# Reading the interface of a minibinder for a TriTu immunity protein

The target was a TriTu family immunity protein from Capnocytophaga, or possibly one domain of it. Its site lay mostly along strands and mixed aromatic side chains with charged ones, many of them acidic.

Target sequence: MNTLSMIDVEPFIKEVLEKKIPEENIRSFGEHNQGIVVDFETETHLKRFTVWRDYLRCDYEALCIATDELSVYESEEFDNVEQLIGIFDRFYHNVSPSS

The starting design, a helical minibinder of 84 residues: MSESEEERIRRLALREVHRGIMNAYGSVRQLEREGKKEEAEAYRKYAEELIEVLKGIDDPEFVEKVLRSLPRELRREVERLMRQ

The two are predicted to dock like this:
């Protein structure tokens, strides 16, 4: 069974907190029944990164503030916390994932 | 404009169906691990209702995008239910 509990996610949580997303830009960050959710804002977008408890999968999405349009919605699998951090870093810097 | 309004609507719909299926089956798994079979069944029925909606959509490209957004295990289960 592929669950988040089988991976030590502390490095990811630490990365999110210590990567210095300015505190004024973090809208929420928390653990919940379905996994981990990070909501944050950039100058141009409202962003959400979801790490699912089950299936070792994450979703990321971005809503353009100016147009109120969902400009990005993607879902990716990961095998370990290093890959998860890499996906988050890519998304945090507004780089579209490669196929 | 580089993207049609229809494509934007499809992206929103993809998000909602994908998250609905992931949430429903994630809840089933968690409740079953806790021994709460009746509560798990409620979420399973909700997932099956979402899949019934997928069965009624005459948009094969959209349905394929939903299926590809799911982990392999869930994709197989959804495909099985769609064939019923």
């Amino acid at each position: 069974m592929n669950t988040l509990s089988m991976i030590d996610v502390e490095p990811f949580i630490k990365e999110v907190l210590e990567k210095k997303i300015p505190e004024e830009n973090i809208r929420s960050f928390g653990e919940h029944n379905q996994g981990i959710v990070v909501d944050f804002e950039t100058e141009t977008h409202l962003k959400r990164f979801t790490v699912w408890r089950d299936y070792l999968r994450c979703d990321y999405e971005a809503l353009c503030i100016a147009t109120d349009e969902l400009s990005v919605y993607e879902s990716e699998e990961f095998d370990n916390v290093e890959q998860l951090i890499g996906i988050f870093d890519r998304f945090y810097h507004n780089v579209s994932p490669s196929s | 404009m580089s993207e049609s309004e229809e494509e934007r609507i499809r992206r929103l719909a993809l998000r909602e169906v994908h998250r609905g299926i992931m949430n429903a089956y994630g809840s089933v798994r968690q409740l079953e691990r806790e021994g709460k079979k009746e509560e798990a069944e409620a979420y399973r029925k909700y997932a099956e209702e979402l899949i019934e909606v997928l069965k009624g959509i005459d948009d094969p490209e959209f349905v394929e995008k939903v299926l590809r957004s799911l982990p392999r295990e869930l994709r197989r289960e959804v495909e099985r239910l769609m064939r019923q």

Every structure and binding change described here was computed by a model, and none was measured. Each round mutated the best design so far, called the reference.

## Round 1: E73S

The modeled complex suggested that E73S loosened binding, so the starting design remained the reference. Glu73, in binder helix 4, had only grazed target Tyr55, and serine made no lasting contact. Elsewhere, the hydrogen bond from binder His18 to target Asp59 disappeared, so the cost may have been indirect.

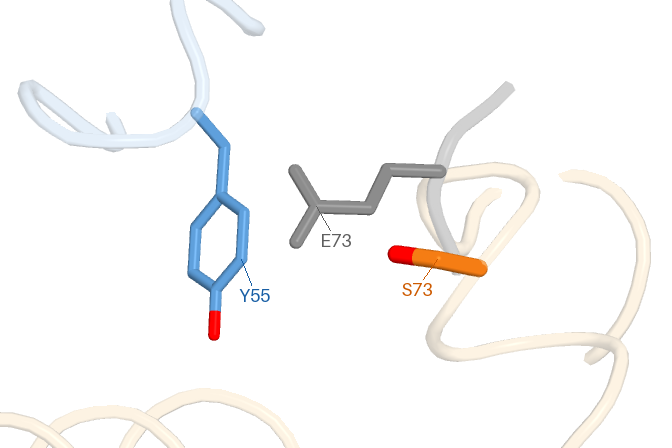
E73S beside target Tyr55, with the old side chain gray, the new one orange and target residues blue. These views use one predicted model apiece and draw its polar contacts as dashes; the text counts only contacts that most of the models share.

## Round 2: R29E+L70F

The R29E+L70F pair reduced predicted affinity and was dropped. Arg29, in binder helix 1, had formed a salt bridge with target Asp54. Glutamate lost that bridge, plausibly because two acids repel, and the binder shifted. Binder loop position 70 only brushed target Arg57 with either side chain. The two effects could not be separated.

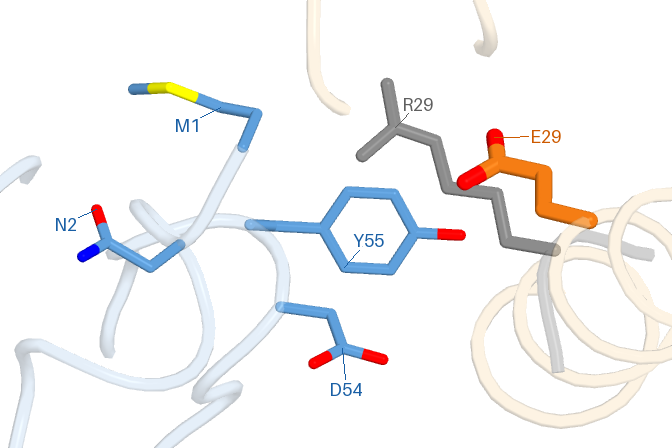
R29E with target Asp54 and Tyr55.

## Round 3: S27T+S69L+E73V

According to the model, S27T+S69L+E73V likely enhanced binding, and all three mutations entered the reference. Leu69, in binder helix 3, kept serine's backbone hydrogen bond to target Arg57 and added packing against target Tyr73 and Glu74. Binder Val73 settled against target Tyr55, while binder Thr27 hardly reached target Gln34. Added nonpolar contact was a reasonable explanation, though this round isolated no mutation.

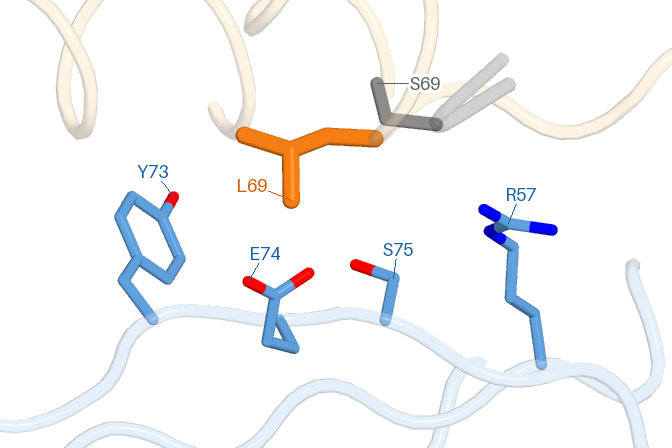
S69L with target Arg57, Tyr73, Glu74 and Ser75.

## Round 4: Y25E+L69F

Modeling suggested that Y25E+L69F greatly loosened binding, and the reference stood. Binder Tyr25 had skimmed target Tyr55, and binder Leu69 had rested on target Tyr73 and Glu74. The variant could not be placed reliably, so a crowded ring at 69 or an unwelcome acid at 25 remained guesses.

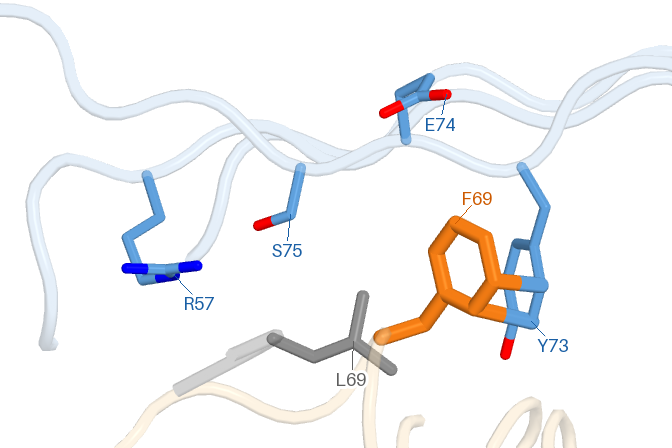
L69F with target Arg57, Tyr73, Glu74 and Ser75.

## Round 5: L69R

The L69R mutation was about neutral for predicted affinity, so leucine stayed. Arginine still lay against target Tyr73, hydrogen-bonded to its backbone and formed a salt bridge with target Glu74. Binder Lys65 lost those same two polar interactions, suggesting that one basic residue had simply taken over another's job.

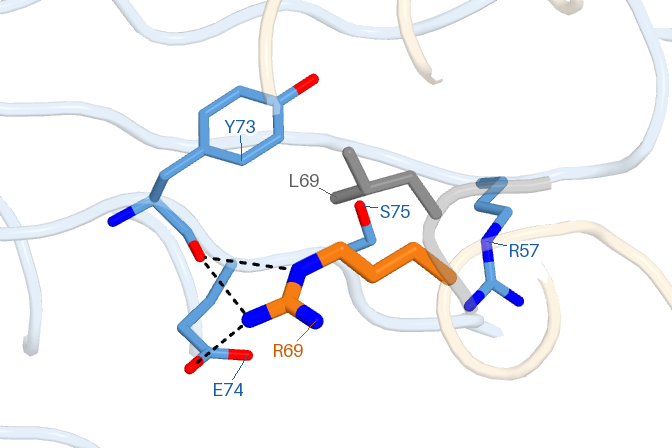
L69R with target Arg57, Tyr73, Glu74 and Ser75.

## Round 6: H18A+M22F+L81K

By the model's account, H18A+M22F+L81K likely diminished binding sharply, and it was discarded. In binder helix 1, His18 had packed and hydrogen-bonded with target Tyr73, while Met22 had leaned on target Trp52 and Tyr55. Binder Leu81 had no stable contact. No dependable complex emerged. Losing histidine's ring, replacing flexible methionine or disturbing the fold could each have contributed.

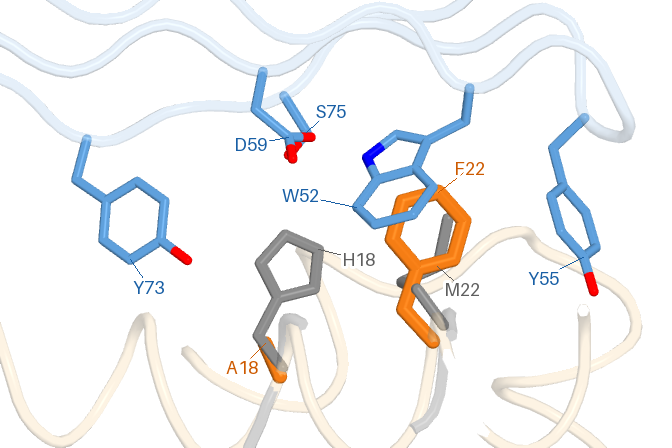
M22F and H18A, overlaid on the reference pose, with target Trp52, Tyr55, Asp59 and Tyr73.

## Round 7: L70D

The modeling indicated that L70D made binding much looser, so leucine was retained. Binder Leu70 had scarcely met target Arg57, yet the aspartate variant had no convincing placement. Target contacts did not explain this. Perhaps the hydrophobic leucine supported the loop that positioned its binder neighbors, Leu69 and Pro71.

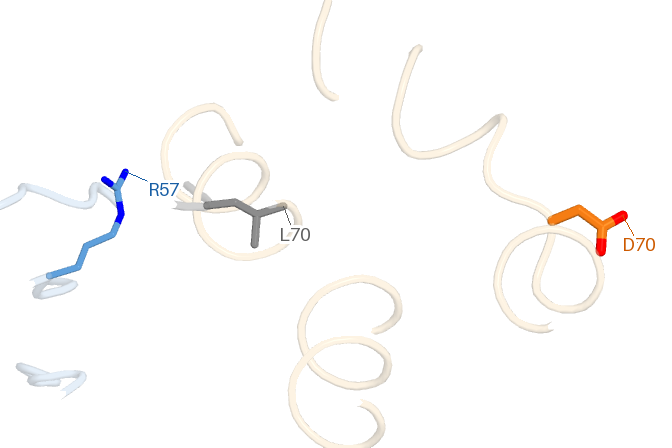
L70D, overlaid on the reference pose, with target Arg57.

## Round 8: L69S

The L69S reversion greatly reduced predicted affinity and was not kept. Serine is too short to reproduce leucine's packing on target Tyr73 and Glu74, and the binder's placement became uncertain. This isolated Leu69 as important alongside binder Thr27 and Val73. The starting design had docked with serine, however, so the surrounding sequence apparently mattered.

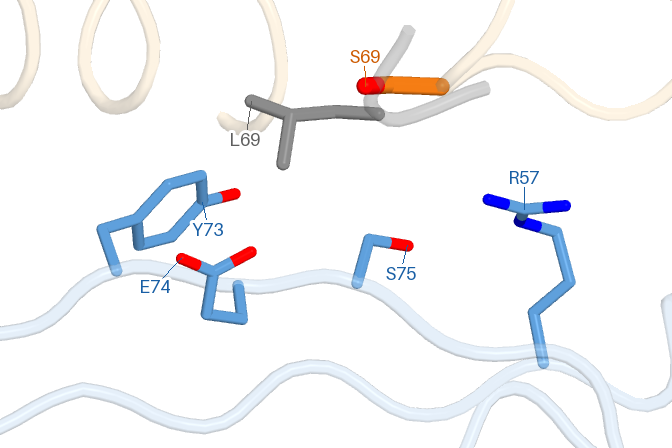
L69S with target Arg57, Tyr73, Glu74 and Ser75.

## Round 9: Y25H+G26Y+R72K

From what the model said, Y25H+G26Y+R72K likely had little effect on binding, and the reference was unchanged. Replacing a glycine in helix 1, binder Tyr26 spread across target Gln34, Trp52, Tyr55 and their neighbors, and hydrogen-bonded to the backbone of target Asp54. Binder His25 and Lys72 made little or no contact. The broader interface brought no net gain, although the accompanying mutations might have masked one.

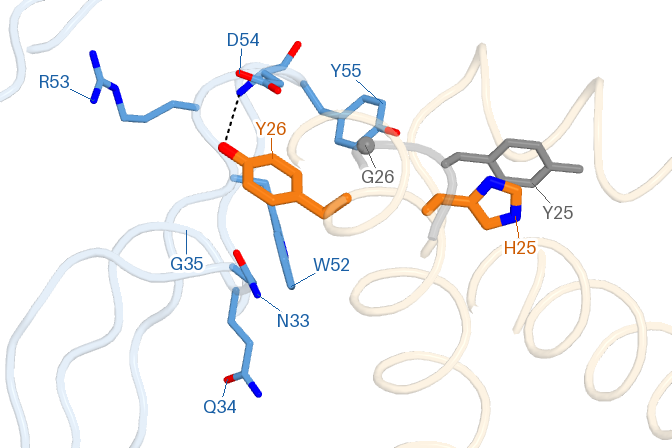
G26Y and Y25H with target Gln34, Trp52, Asp54 and Tyr55.

## Round 10: H18A+N23D+E64R

The calculation suggested that H18A+N23D+E64R loosened binding severely, and it was set aside. Binder His18 had engaged target Tyr73, binder Asn23 had touched target Trp52, and binder Glu64 had no steady partner. The new complex was too uncertain to interpret. H18A had now appeared in two large setbacks, which cast suspicion on it without isolating it.

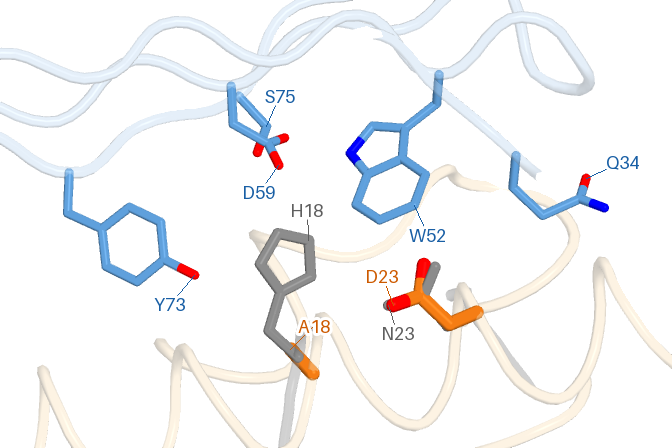
N23D and H18A, overlaid on the reference pose, with target Gln34, Trp52, Asp59 and Tyr73.

## Round 11: R19K

The R19K mutation enhanced predicted affinity and was carried into the reference. In binder helix 1, lysine preserved arginine's packing on target Trp52, its hydrogen bond to target Thr50 and its salt bridges with target Asp59 and Glu61. What disappeared was a close approach to the positive charge of target Arg48. Lysine's smaller charged tip probably reached the acids with less repulsion. Binder Arg11 also gained a salt bridge with target Asp68.

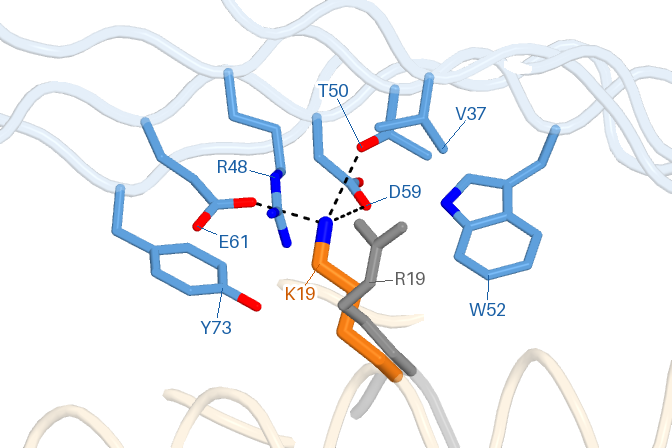
R19K with target Arg48, Thr50, Trp52, Asp59 and Glu61.

## Round 12: R15K+L74F

According to the model, R15K+L74F likely weakened binding a great deal, and neither mutation was kept. Binder Lys15 retained the salt bridge with target Glu61, escaped target Arg48 and added contact with target Tyr73. In binder helix 4, Phe74 met target Tyr55 as leucine had. The bridge from binder Arg11 to target Asp68 vanished, but the contacts hardly accounted for so large a drop.

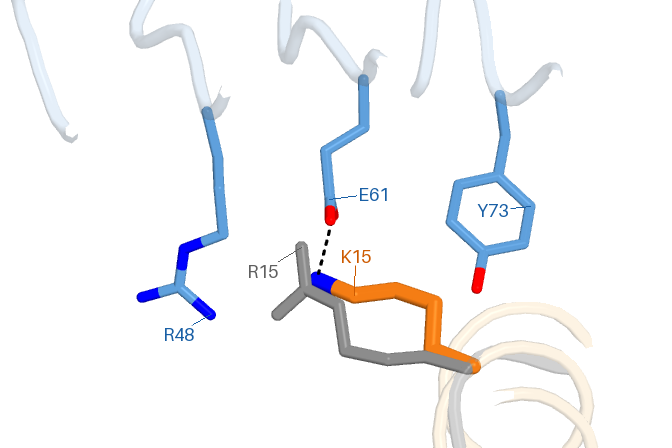
R15K with target Arg48, Glu61 and Tyr73.

## Round 13: R72L

The modeled complex pointed to far looser binding with R72L, so arginine stayed. Neither side chain at this position in binder helix 4 held a steady target contact. Changes elsewhere even looked helpful, with less like-charge crowding and a new salt bridge to target Asp68. The interface left this result unexplained.

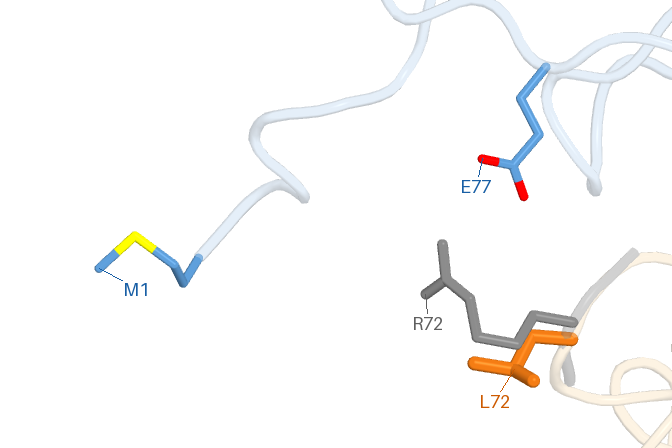
R72L with target Met1 and Glu77.

## Round 14: R15F+N23L+L70Y

The R15F+N23L+L70Y combination reduced predicted affinity steeply and was rejected. Phenylalanine could not replace the salt bridge from binder Arg15 to target Glu61. The other mutations altered binder Asn23, beside target Trp52, and the sensitive binder Leu70. Without a trustworthy pose, the blame could not be divided.

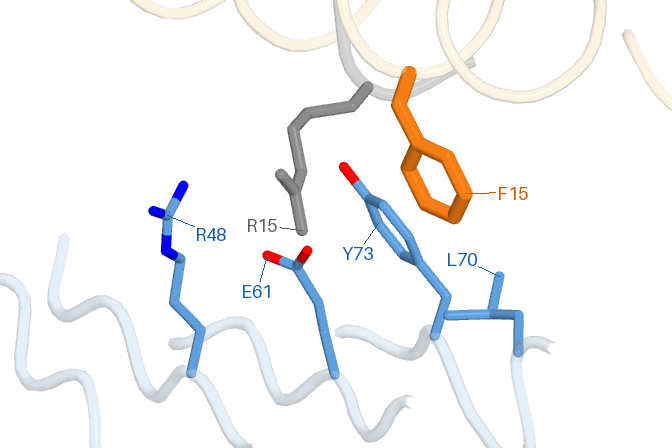
R15F, overlaid on the reference pose, with target Arg48, Glu61, Leu70 and Tyr73.

## Round 15: L14F+V28A

By the model's account, L14F+V28A likely strengthened binding, and both helix 1 mutations joined the reference. Binder Phe14 lay against target Tyr73 as leucine had, perhaps with a better fit between aromatic rings. Binder position 28 had no steady contact before or after, but an indirect contribution remained possible. Binder Arg8 and Arg68 gained salt bridges with target Asp68 and Glu74, respectively, while binder Lys65 lost its bridge to the latter.

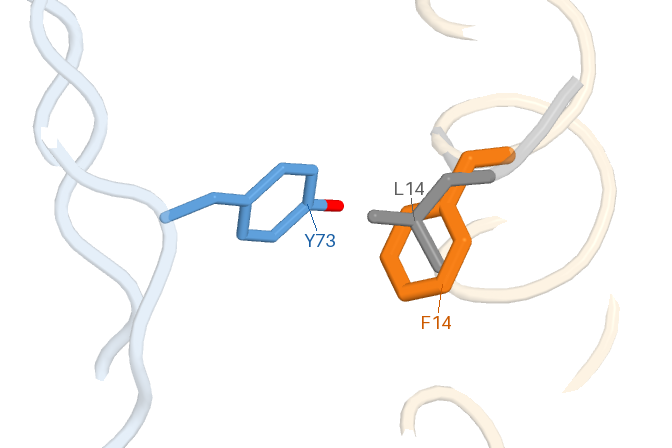
L14F with target Tyr73.

## Round 16: F14K+Y25F+L74E

The modeled complex suggested that F14K+Y25F+L74E loosened binding drastically, and the reference held. The binder shifted, with its Lys14 pairing with target Asp68 and its Phe25 moving onto target Leu70 and Tyr73. Binder Glu74 lost leucine's contact with target Tyr55. Placing charges where hydrophobic residues had covered tyrosines plausibly undermined the original arrangement.

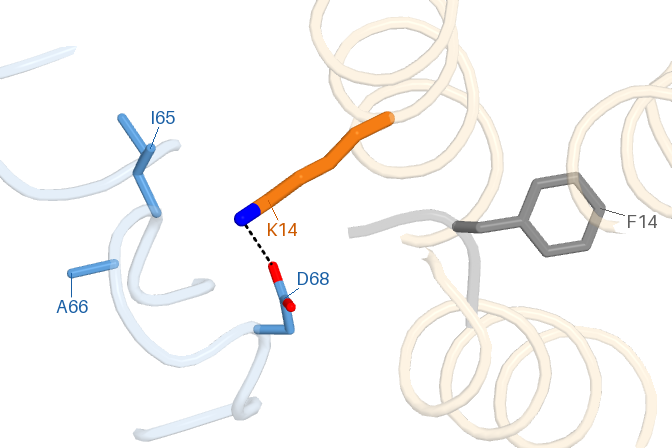
F14K, with the reference overlaid on the new pose, beside target Ile65, Ala66 and Asp68.

## What the target wanted from a binder

The best design came from round 15 and carried L14F+R19K+S27T+V28A+S69L+E73V. It was predicted to bind far better than the start, with a confidently modeled interface.

Final sequence: MSESEEERIRRLAFREVHKGIMNAYGTARQLEREGKKEEAEAYRKYAEELIEVLKGIDDPEFVEKVLRLLPRVLRREVERLMRQ

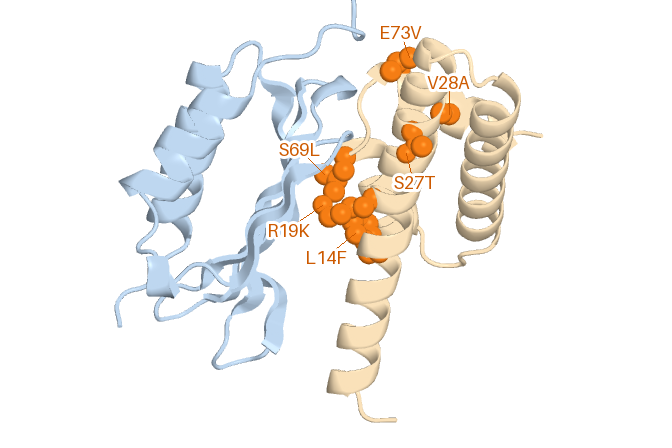
The final complex, with the target pale blue, the binder pale orange and side chains that differ from the start as orange spheres.

The predictions favored covering the target's aromatic residues. Target Tyr73 was met by the binder's aromatic Phe14, hydrogen-bonding His18 and hydrophobic Leu69, where long-chained arginine also served. Binder Met22 spanned target Trp52 and Tyr55, with binder Asn23 against the former and binder Pro71 and Leu74 against the latter.

They also favored well-placed positive charges. Lysine suited binder position 19, reaching target Asp59 and Glu61 while clearing target Arg48. Binder arginines at 8, 11, 15, 33 and 68 paired with the target's acids.

The clearest binder changes to avoid, each tested alone, were serine at 69, aspartate at 70, leucine at 72 and, less severely, serine at 73. Removing binder His18, putting an acid at 29, or adding charge at 14 and 74 looked unfavorable only on the evidence of combined mutations. The predictions thus favored keeping binder Leu70 and a basic residue at 72, even though those positions had almost no contact with the target.